# Nanobody edits against a DUF4907 domain-containing protein from Rhabdobacter roseus

Target sequence: MVFSRKSTFTLEVQPTASGWGYLIRQEGRVVIDQPTIPVVPGQRSFATRQQAQRVGELVLTKMRAGRFPPTLSLPELDSLGAL

Starting nanobody (VHH), numbered sequentially like the target rather than by an antibody scheme: QVQLVESGGGLVQAGGSLRLSCAVSGRTSSVVATGWFRQAPGKEREFVAGIFTGDDRTYVADSAKGRFTISRDNAKNSVYLQMDSLKPEDTALYYCAAATVIRNNKFSLASQFDYWGQGTQVTVSS

The two are predicted to dock like this:
Amino acid sequence: MVFSRKSTFTLEVQPTASGWGYLIRQEGRVVIDQPTIPVVPGQRSFATRQQAQRVGELVLTKMRAGRFPPTLSLPELDSLGAL
Amino acid sequence: QVQLVESGGGLVQAGGSLRLSCAVSGRTSSVVATGWFRQAPGKEREFVAGIFTGDDRTYVADSAKGRFTISRDNAKNSVYLQMDSLKPEDTALYYCAAATVIRNNKFSLASQFDYWGQGTQVTVSS
Repeated sequence: MVFSRKSTFTLEVQPTASGWGYLIRQEGRVVIDQPTIPVVPGQRSFATRQQAQRVGELVLTKMRAGRFPPTLSLPELDSLGAL
Repeated sequence: QVQLVESGGGLVQAGGSLRLSCAVSGRTSSVVATGWFRQAPGKEREFVAGIFTGDDRTYVADSAKGRFTISRDNAKNSVYLQMDSLKPEDTALYYCAAATVIRNNKFSLASQFDYWGQGTQVTVSS
């Protein structure tokens, strides 16, 4: 069995000018760059590091399951306390 | 670092079909999505369809839903656009494009695509 490079995804939460965002890397290369809350109108960053971490972890889980793009919904964001 | 070459364009009567091909080469492992865009003279470039390398999920613009199908052949590093029930308003220069990063959860904006082909002309006569 060949283990996919998909299993090497990593999450980095980082500050932005207005809050927090996240990066996902595959084999060291950035494949997701999300400085703002996804699906929300405007260019608003996550208010806290913890919000960005929780959303980034869900994204990572979806990507490891082969979901690409790792689409999110407003209910998912709400349930993670990230709105 | 990524090159894209479109083919399969041409002249077709309304109601007809064409299949466009996009051969992707270079650092193909860095490509996270491939999309088709089109531009008619005097109009803005518009998204037609896209496909992602993960689960091969596809998105098709409303103007093409039910008529166009995007697909990928991983072994050939190629992406196809099957265009059925063609209309004169489908006449445009069709571009293949590749993205290496998904930014701001945007999937259908031209600015999300880093590499572009030269385009292939599709002309639909009435």

All structures and binding effects here are computational predictions, with no experimental measurement behind them.

## The binding loops and target residues 29–36

Design 1 makes the edits S30T and I102F in the starting nanobody, the initial reference. S30 in CDR1 lies against target R29 and hydrogen-bonds to it through the backbone. I102 in CDR3 pairs its backbone with target V31 and D33 and packs against target I32 and F68. Introduced together, the edits produce no net change in predicted binding, and the reference stands. Both positions keep their contacts and F102 adds target P69, so the site appears to accept a larger hydrophobic group.

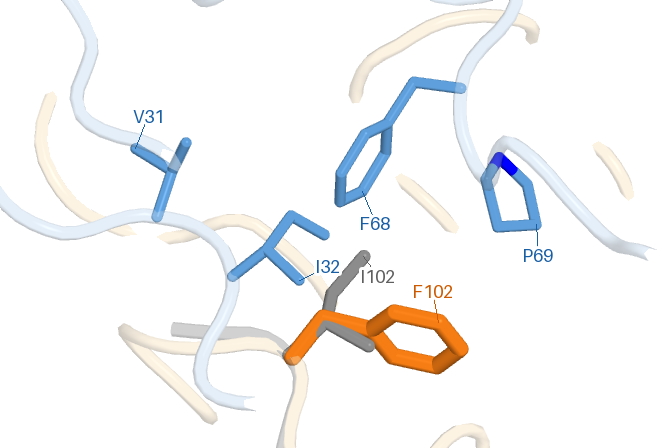
I102F beside target V31, I32, F68 and P69, with the old side chain gray, the new one orange and target residues blue. Throughout, dashed lines are the polar contacts of just the one model drawn; the description keeps to bonds found in a majority of the models.

Design 2 combines G54R and S108V. G54 in CDR2 grazes target F68, while S108 in CDR3 has no persistent contact. The pair is expected to weaken the complex greatly and is dropped. No reliable binding mode emerges. Arginine may not fit where glycine sits, although the two edits are not separated here.

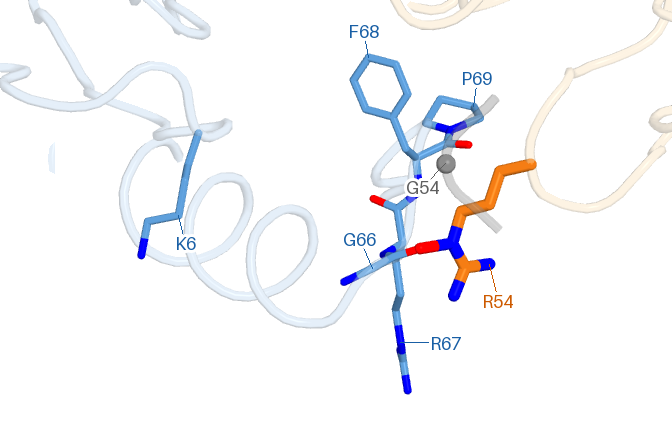
G54R near target K6, G66, R67, F68 and P69.

Design 3 tests N105M and L109K, both in CDR3. The backbone of N105 hydrogen-bonds to target Q34, and L109 makes no lasting contact. With these edits, binding is predicted to improve, and the design becomes the reference. M105 lightly touches target Q34, P69, P70 and T71, binder N104 gains a hydrogen bond to target Q34, and K109 stays off the interface. Methionine plausibly suits the nonpolar proline rings, but the gain belongs to the pair.

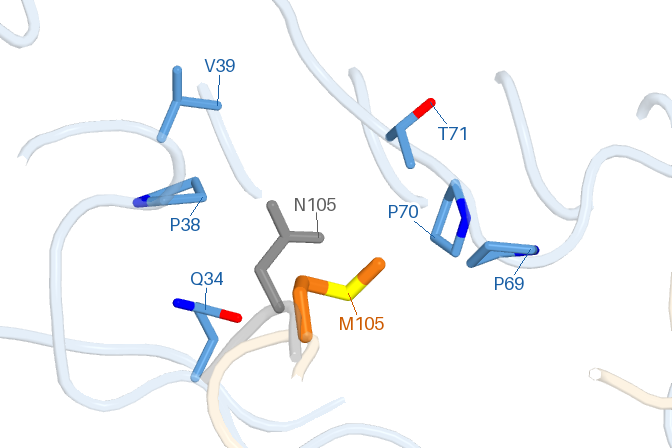
N105M among target Q34, P38, P69, P70 and T71.

Design 4 carries R103Y and N104Q in CDR3. R103 only brushes target D33. N104 pairs backbones with target D33, hydrogen-bonds to target Q34 and T36, and rests on target P35. This variant is modelled to bind more loosely and is not kept. Y103 packs against target D33 and P35, while Q104 reaches target Q43 but loses the bond to Q34. The longer amide may fit less well, or the positive charge near target D33 may be missed.

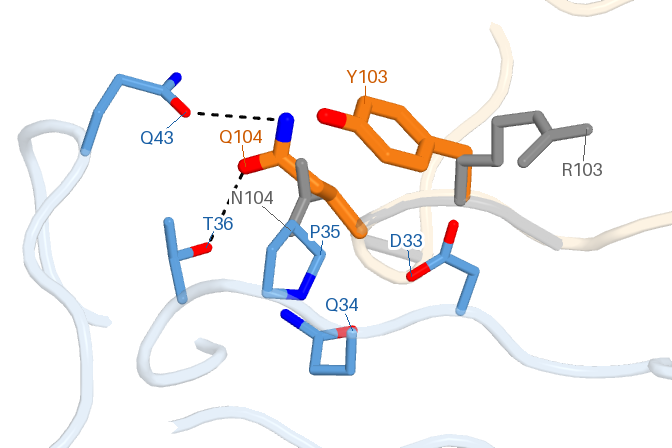
R103Y and N104Q with target D33, Q34, P35, T36 and Q43.

## Around target F68 and R29

Design 5 joins D55N to I102F. D55 in CDR2 forms a backbone hydrogen bond with target F68, and I102 packs on that residue while pairing with the target strand. The predicted result is improved binding, making this the reference. The binder shifts, leaving N55 in light contact with target M63, G66 and F68, while F102 retains the strand pairing. Binder F52 exchanges target P69 for F9 and M63, and binder G54 gains a backbone hydrogen bond to target Q26. Since I102F brought no gain in design 1, removing the charge at 55 may be what matters, but D55N is not tested alone.

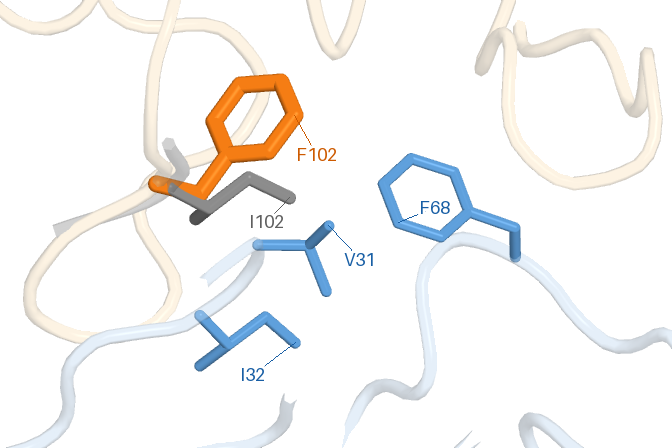
I102F with target V31, I32 and F68.

Design 6 introduces S30W, at a serine that now only skims target R29. The edit produces a loss in computed binding and is discarded. W30 does pack against target R29, so the contacts alone do not explain the loss.

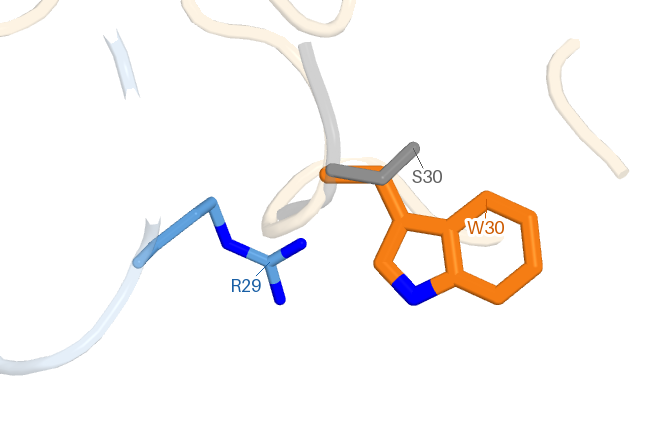
S30W beside target R29.

Design 7 pairs F52Y with R57E in CDR2. F52 sits against the hydrophobic target residues F9, V31, M63 and F68. R57 hydrogen-bonds to the backbone of target G66 and packs on target G66 and F68. The edits are expected to weaken the complex severely, and neither is retained. The binder finds no well-defined placement. A hydroxyl may be unwelcome in the nonpolar patch, and glutamate cannot donate a hydrogen bond to a backbone carbonyl.

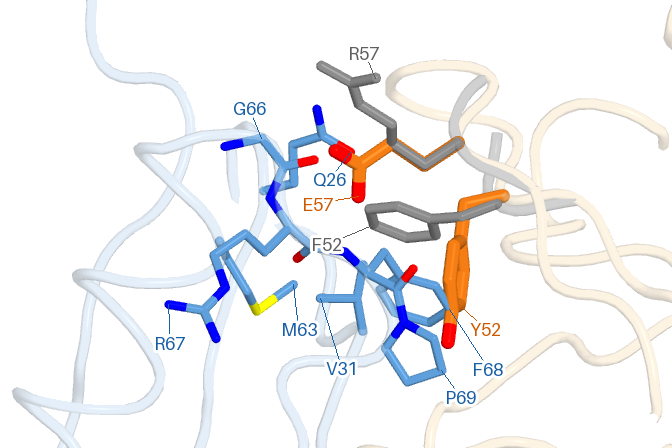
F52Y and R57E, laid onto the reference pose, near target V31, M63, G66 and F68.

Design 8 makes F52L and F102N, replacing two rings that both contact target F68. If both edits are introduced, predicted binding falls sharply, so the reference stays. The complex cannot be modelled with confidence. A smaller side chain at 52 and a polar one at 102 probably leave the hydrophobic surface poorly covered.

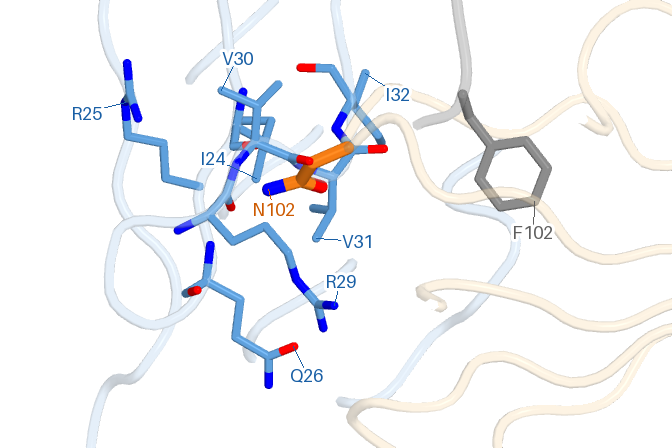
F102N, laid onto the reference pose, near target I24, Q26, V30, V31 and I32.

Design 9 tests G54R alone, where the glycine backbone now hydrogen-bonds to target Q26. The variant is predicted to bind far more loosely and is rejected. Again no dependable pose results, showing that this edit suffices for the loss. The loop may need glycine's small size or its backbone freedom.

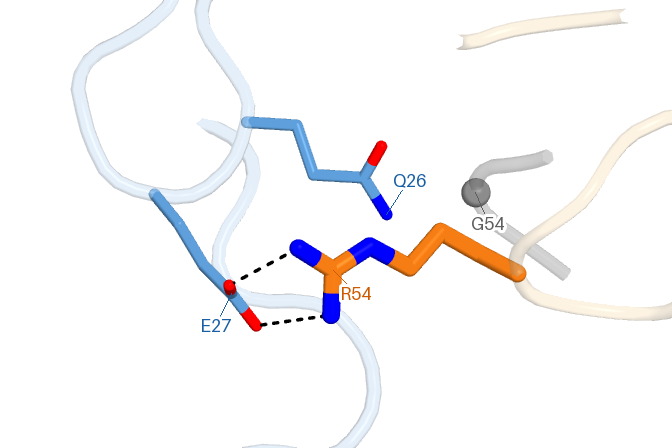
G54R near target Q26 and E27.

Design 10 applies R57Y to the arginine lying against target G66 and F68. The computed outcome is much poorer binding, and arginine stays. Y57 keeps those contacts and adds a hydrogen bond to the backbone of target M63. However, binder G54 loses target Q26, F102 loses target F68, and M105 loses target I32. The rigid ring seems to satisfy its own site at the expense of the wider interface.

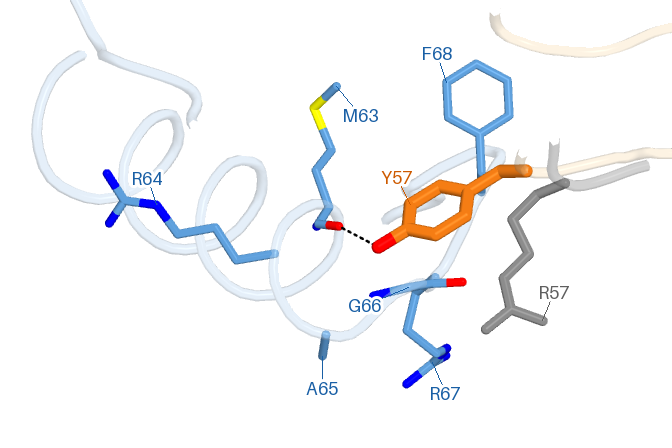
R57Y with target M63, R64, G66, R67 and F68.

## The target strand and its flanking surfaces

Design 11 combines S29F and N104K. The backbone of binder S29 in CDR1 hydrogen-bonds to target R29, and N104 engages target D33 through T36. Together the edits produce a large loss in predicted binding and are set aside. No convincing complex forms. Lysine may fail to reproduce the short amide's hydrogen bonds, though the added bulk at 29 could also be responsible.

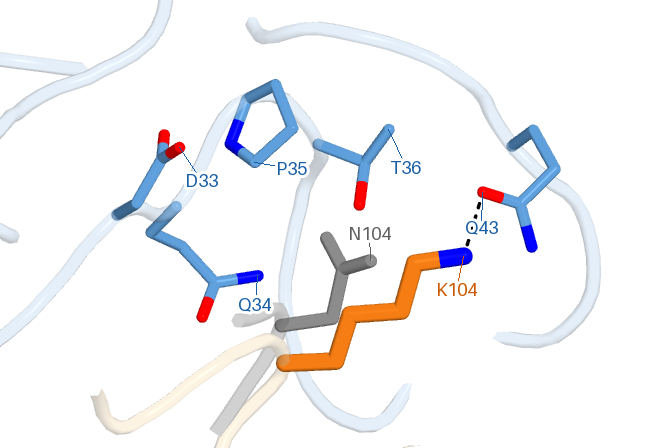
N104K near target D33, Q34, P35, T36 and Q43.

Design 12 places F52N at the ring touching target F9, V31, M63 and F68. The edit is expected to weaken the complex drastically and is not adopted. The binder's position becomes uncertain, consistent with a small polar amide being unable to replace a broad hydrophobic contact.

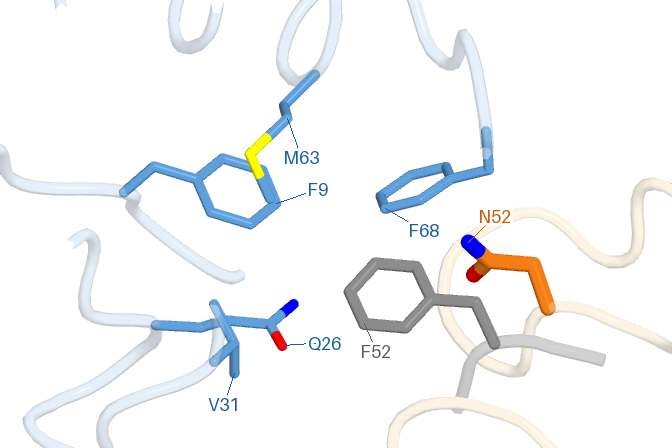
F52N among target F9, Q26, V31, M63 and F68.

Design 13 carries R57H and F107L. R57 contacts target G66 and F68, while F107 in CDR3 packs against target I32, F68, P69 and P70. With both edits, binding is predicted to weaken greatly, and the reference holds. No trustworthy pose is found. Both replacements are shorter, and either could withdraw support around target F68.

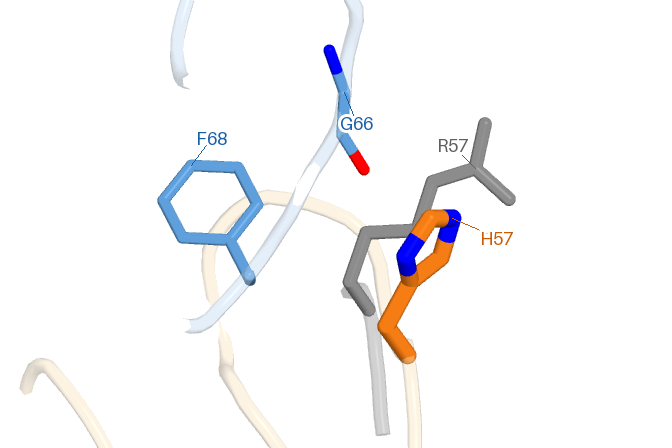
R57H beside target G66 and F68.

Design 14 tests S30E and R103H. S30 is in marginal contact with target R29, and in this reference R103 forms a salt bridge with target D33. The variant is modelled to bind about as before and is not carried forward. E30 remains marginal despite its complementary charge, while H103 hydrogen-bonds to and packs against target D33. Binder M105 trades target I32 for V59. The salt bridge thus appears replaceable, unless the two edits offset each other.

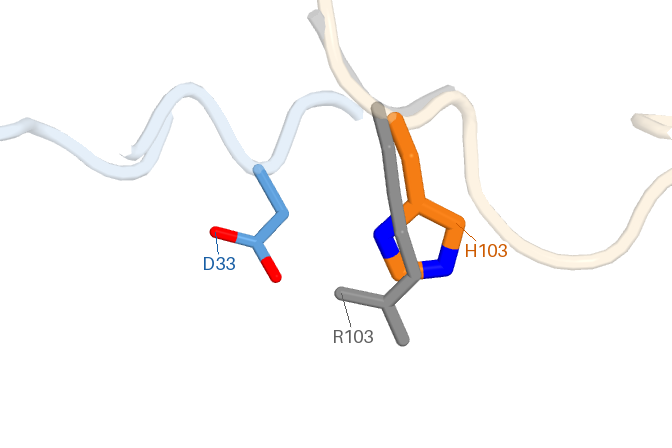
R103H beside target D33.

Design 15 makes R57V and F102K, at two positions that pack on target F68, with R57 also bonding to target G66. The prediction is far poorer binding, and both edits are dropped. The binder has no clear docking position. Valine cannot supply the side-chain hydrogen bond, and lysine would bring a charge onto a nonpolar surface.

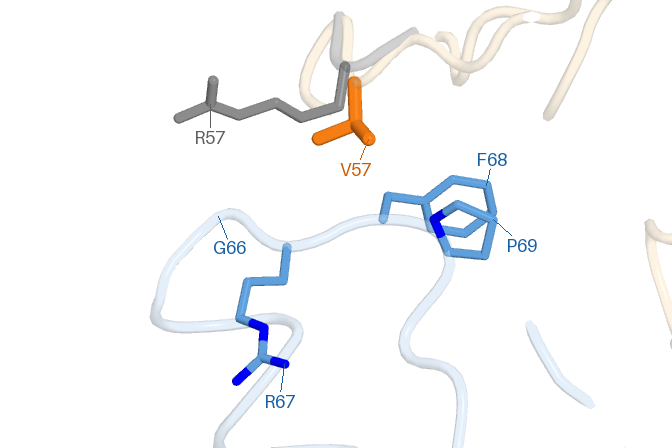
R57V, laid onto the reference pose, near target G66, R67, F68 and P69.

## CDR3 and the neighbouring hydrophobic contacts

Design 16 introduces V101P in CDR3, where valine rests on target I32. The edit produces a steep loss in computed binding and is discarded. P101 contacts target V30 and V31 instead, and the binder moves. New contacts appear with target R29 and F68, but CDR2 loses its hold on target Q26, M63 and G66. Proline's constrained backbone may distort the loop just before the strand pairing.

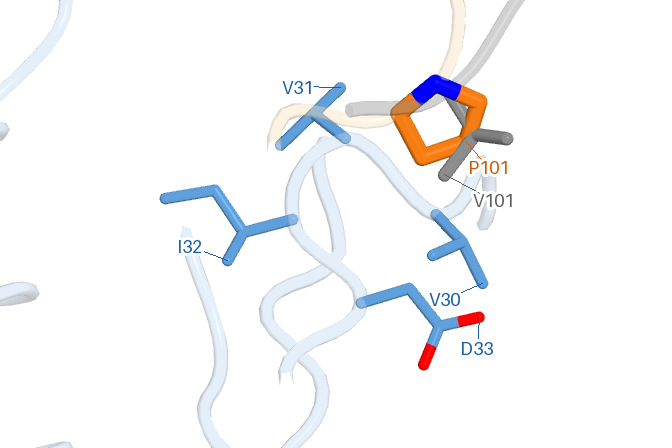
V101P with target V30, V31, I32 and D33.

Design 17 pairs S30N with F52M. S30 grazes target R29, and F52 occupies the hydrophobic patch around target V31 and F68. The pair is expected to weaken the complex and is not kept. The binder adopts a different pose, in which N30 hydrogen-bonds to target R29 but M52 has no stable contact. Hydrophobicity alone seems insufficient at 52, where the flat ring may matter.

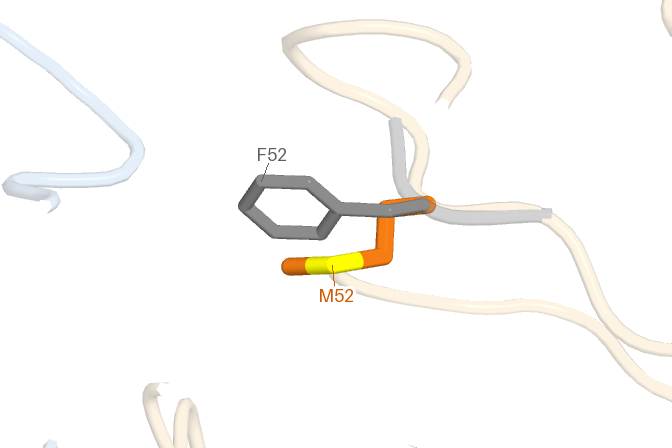
F52M with the reference binder laid onto the variant's pose, where no target residue is close enough to draw.

Design 18 combines F102I and M105G. F102 pairs with the target strand and touches target F68. M105 now packs against target I32, P38, P70 and L72, and its backbone bonds to target Q34. With these edits, predicted binding drops heavily, and the reference is unchanged. No credible pose remains. Because earlier references accommodate I102, loss of the methionine side chain is the likelier cause, though it is not isolated.

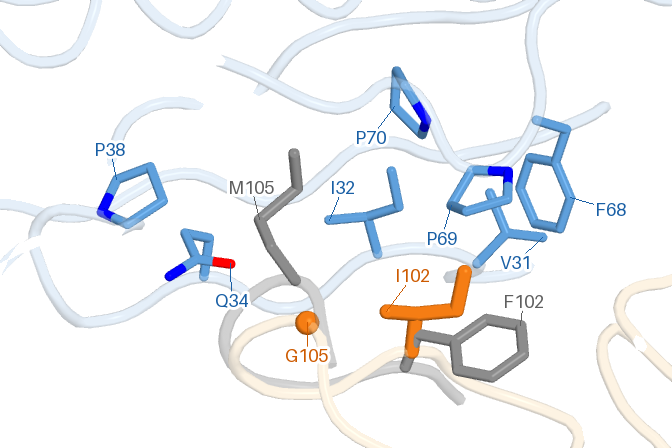
F102I and M105G near target V31, I32, Q34, P38, F68 and P70.

Design 19 makes the single edit F102L, at the residue pairing with target V31 and D33 and contacting target F68. The variant is predicted to bind more tightly and becomes the reference. L102 preserves the pairing and packs against target I32, F68 and P69. The pose shifts: CDR1 gains contacts with target M1, and binder F52 leaves target F9 and M63. Leucine may fit between the strand and the F68 loop better than a rigid ring does.

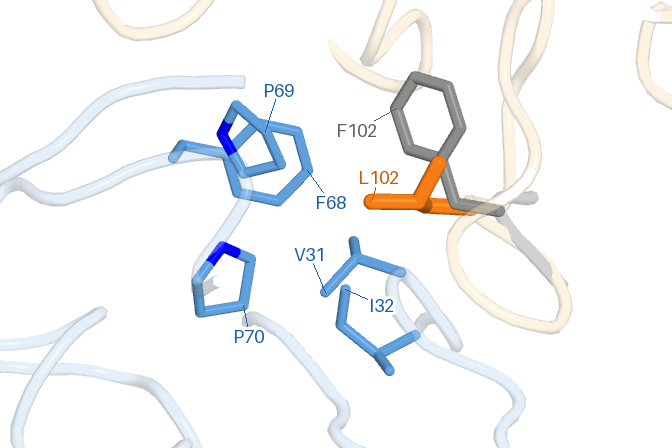
F102L among target V31, I32, F68, P69 and P70.

## The resulting interface

Design 19 is the best overall. It carries D55N, I102L, N105M and L109K, has a confidently modelled interface, and is predicted to bind far better than the starting nanobody.

Final sequence: QVQLVESGGGLVQAGGSLRLSCAVSGRTSSVVATGWFRQAPGKEREFVAGIFTGNDRTYVADSAKGRFTISRDNAKNSVYLQMDSLKPEDTALYYCAAATVLRNMKFSKASQFDYWGQGTQVTVSS

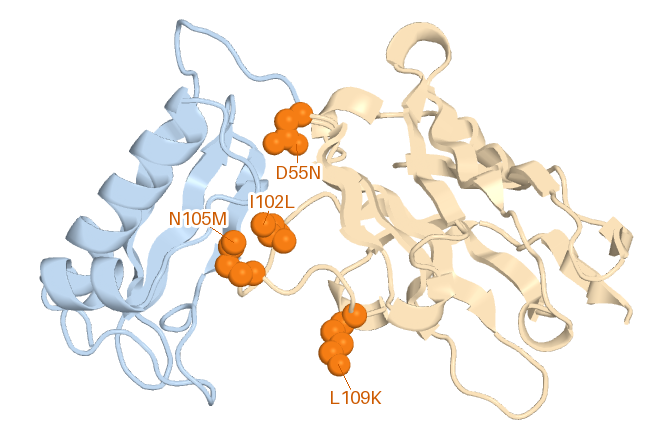
The final complex, with the target pale blue, the binder pale orange and side chains that differ from the start as orange spheres.

The predictions favor a CDR3 that pairs its backbone with target V31 and D33 through positions 102 and 104. Position 102 suits a hydrophobic side chain against target I32, F68 and P69, with leucine preferred to phenylalanine. V101 packs on the target strand, and the short amide of N104 bonds to target Q34 and T36. M105 and F107 cover the target's prolines at 69 and 70, although their individual contributions are not isolated.

In CDR2, the predictions favor phenylalanine at 52, glycine at 54 and asparagine at 55, the last supported only by a paired edit. Arginine at 57 outperforms every variant that replaces it, even though it is not among the final pose's main contacts. Positions 30 and 103 tolerate some substitutions without gain.

The changes to avoid are proline at 101, arginine at 54, tyrosine at 57, tryptophan at 30 and loss of the phenylalanine at 52. On the weaker evidence of paired edits, the predictions also disfavor polar or charged residues at 102, longer side chains at 104 and glycine at 105.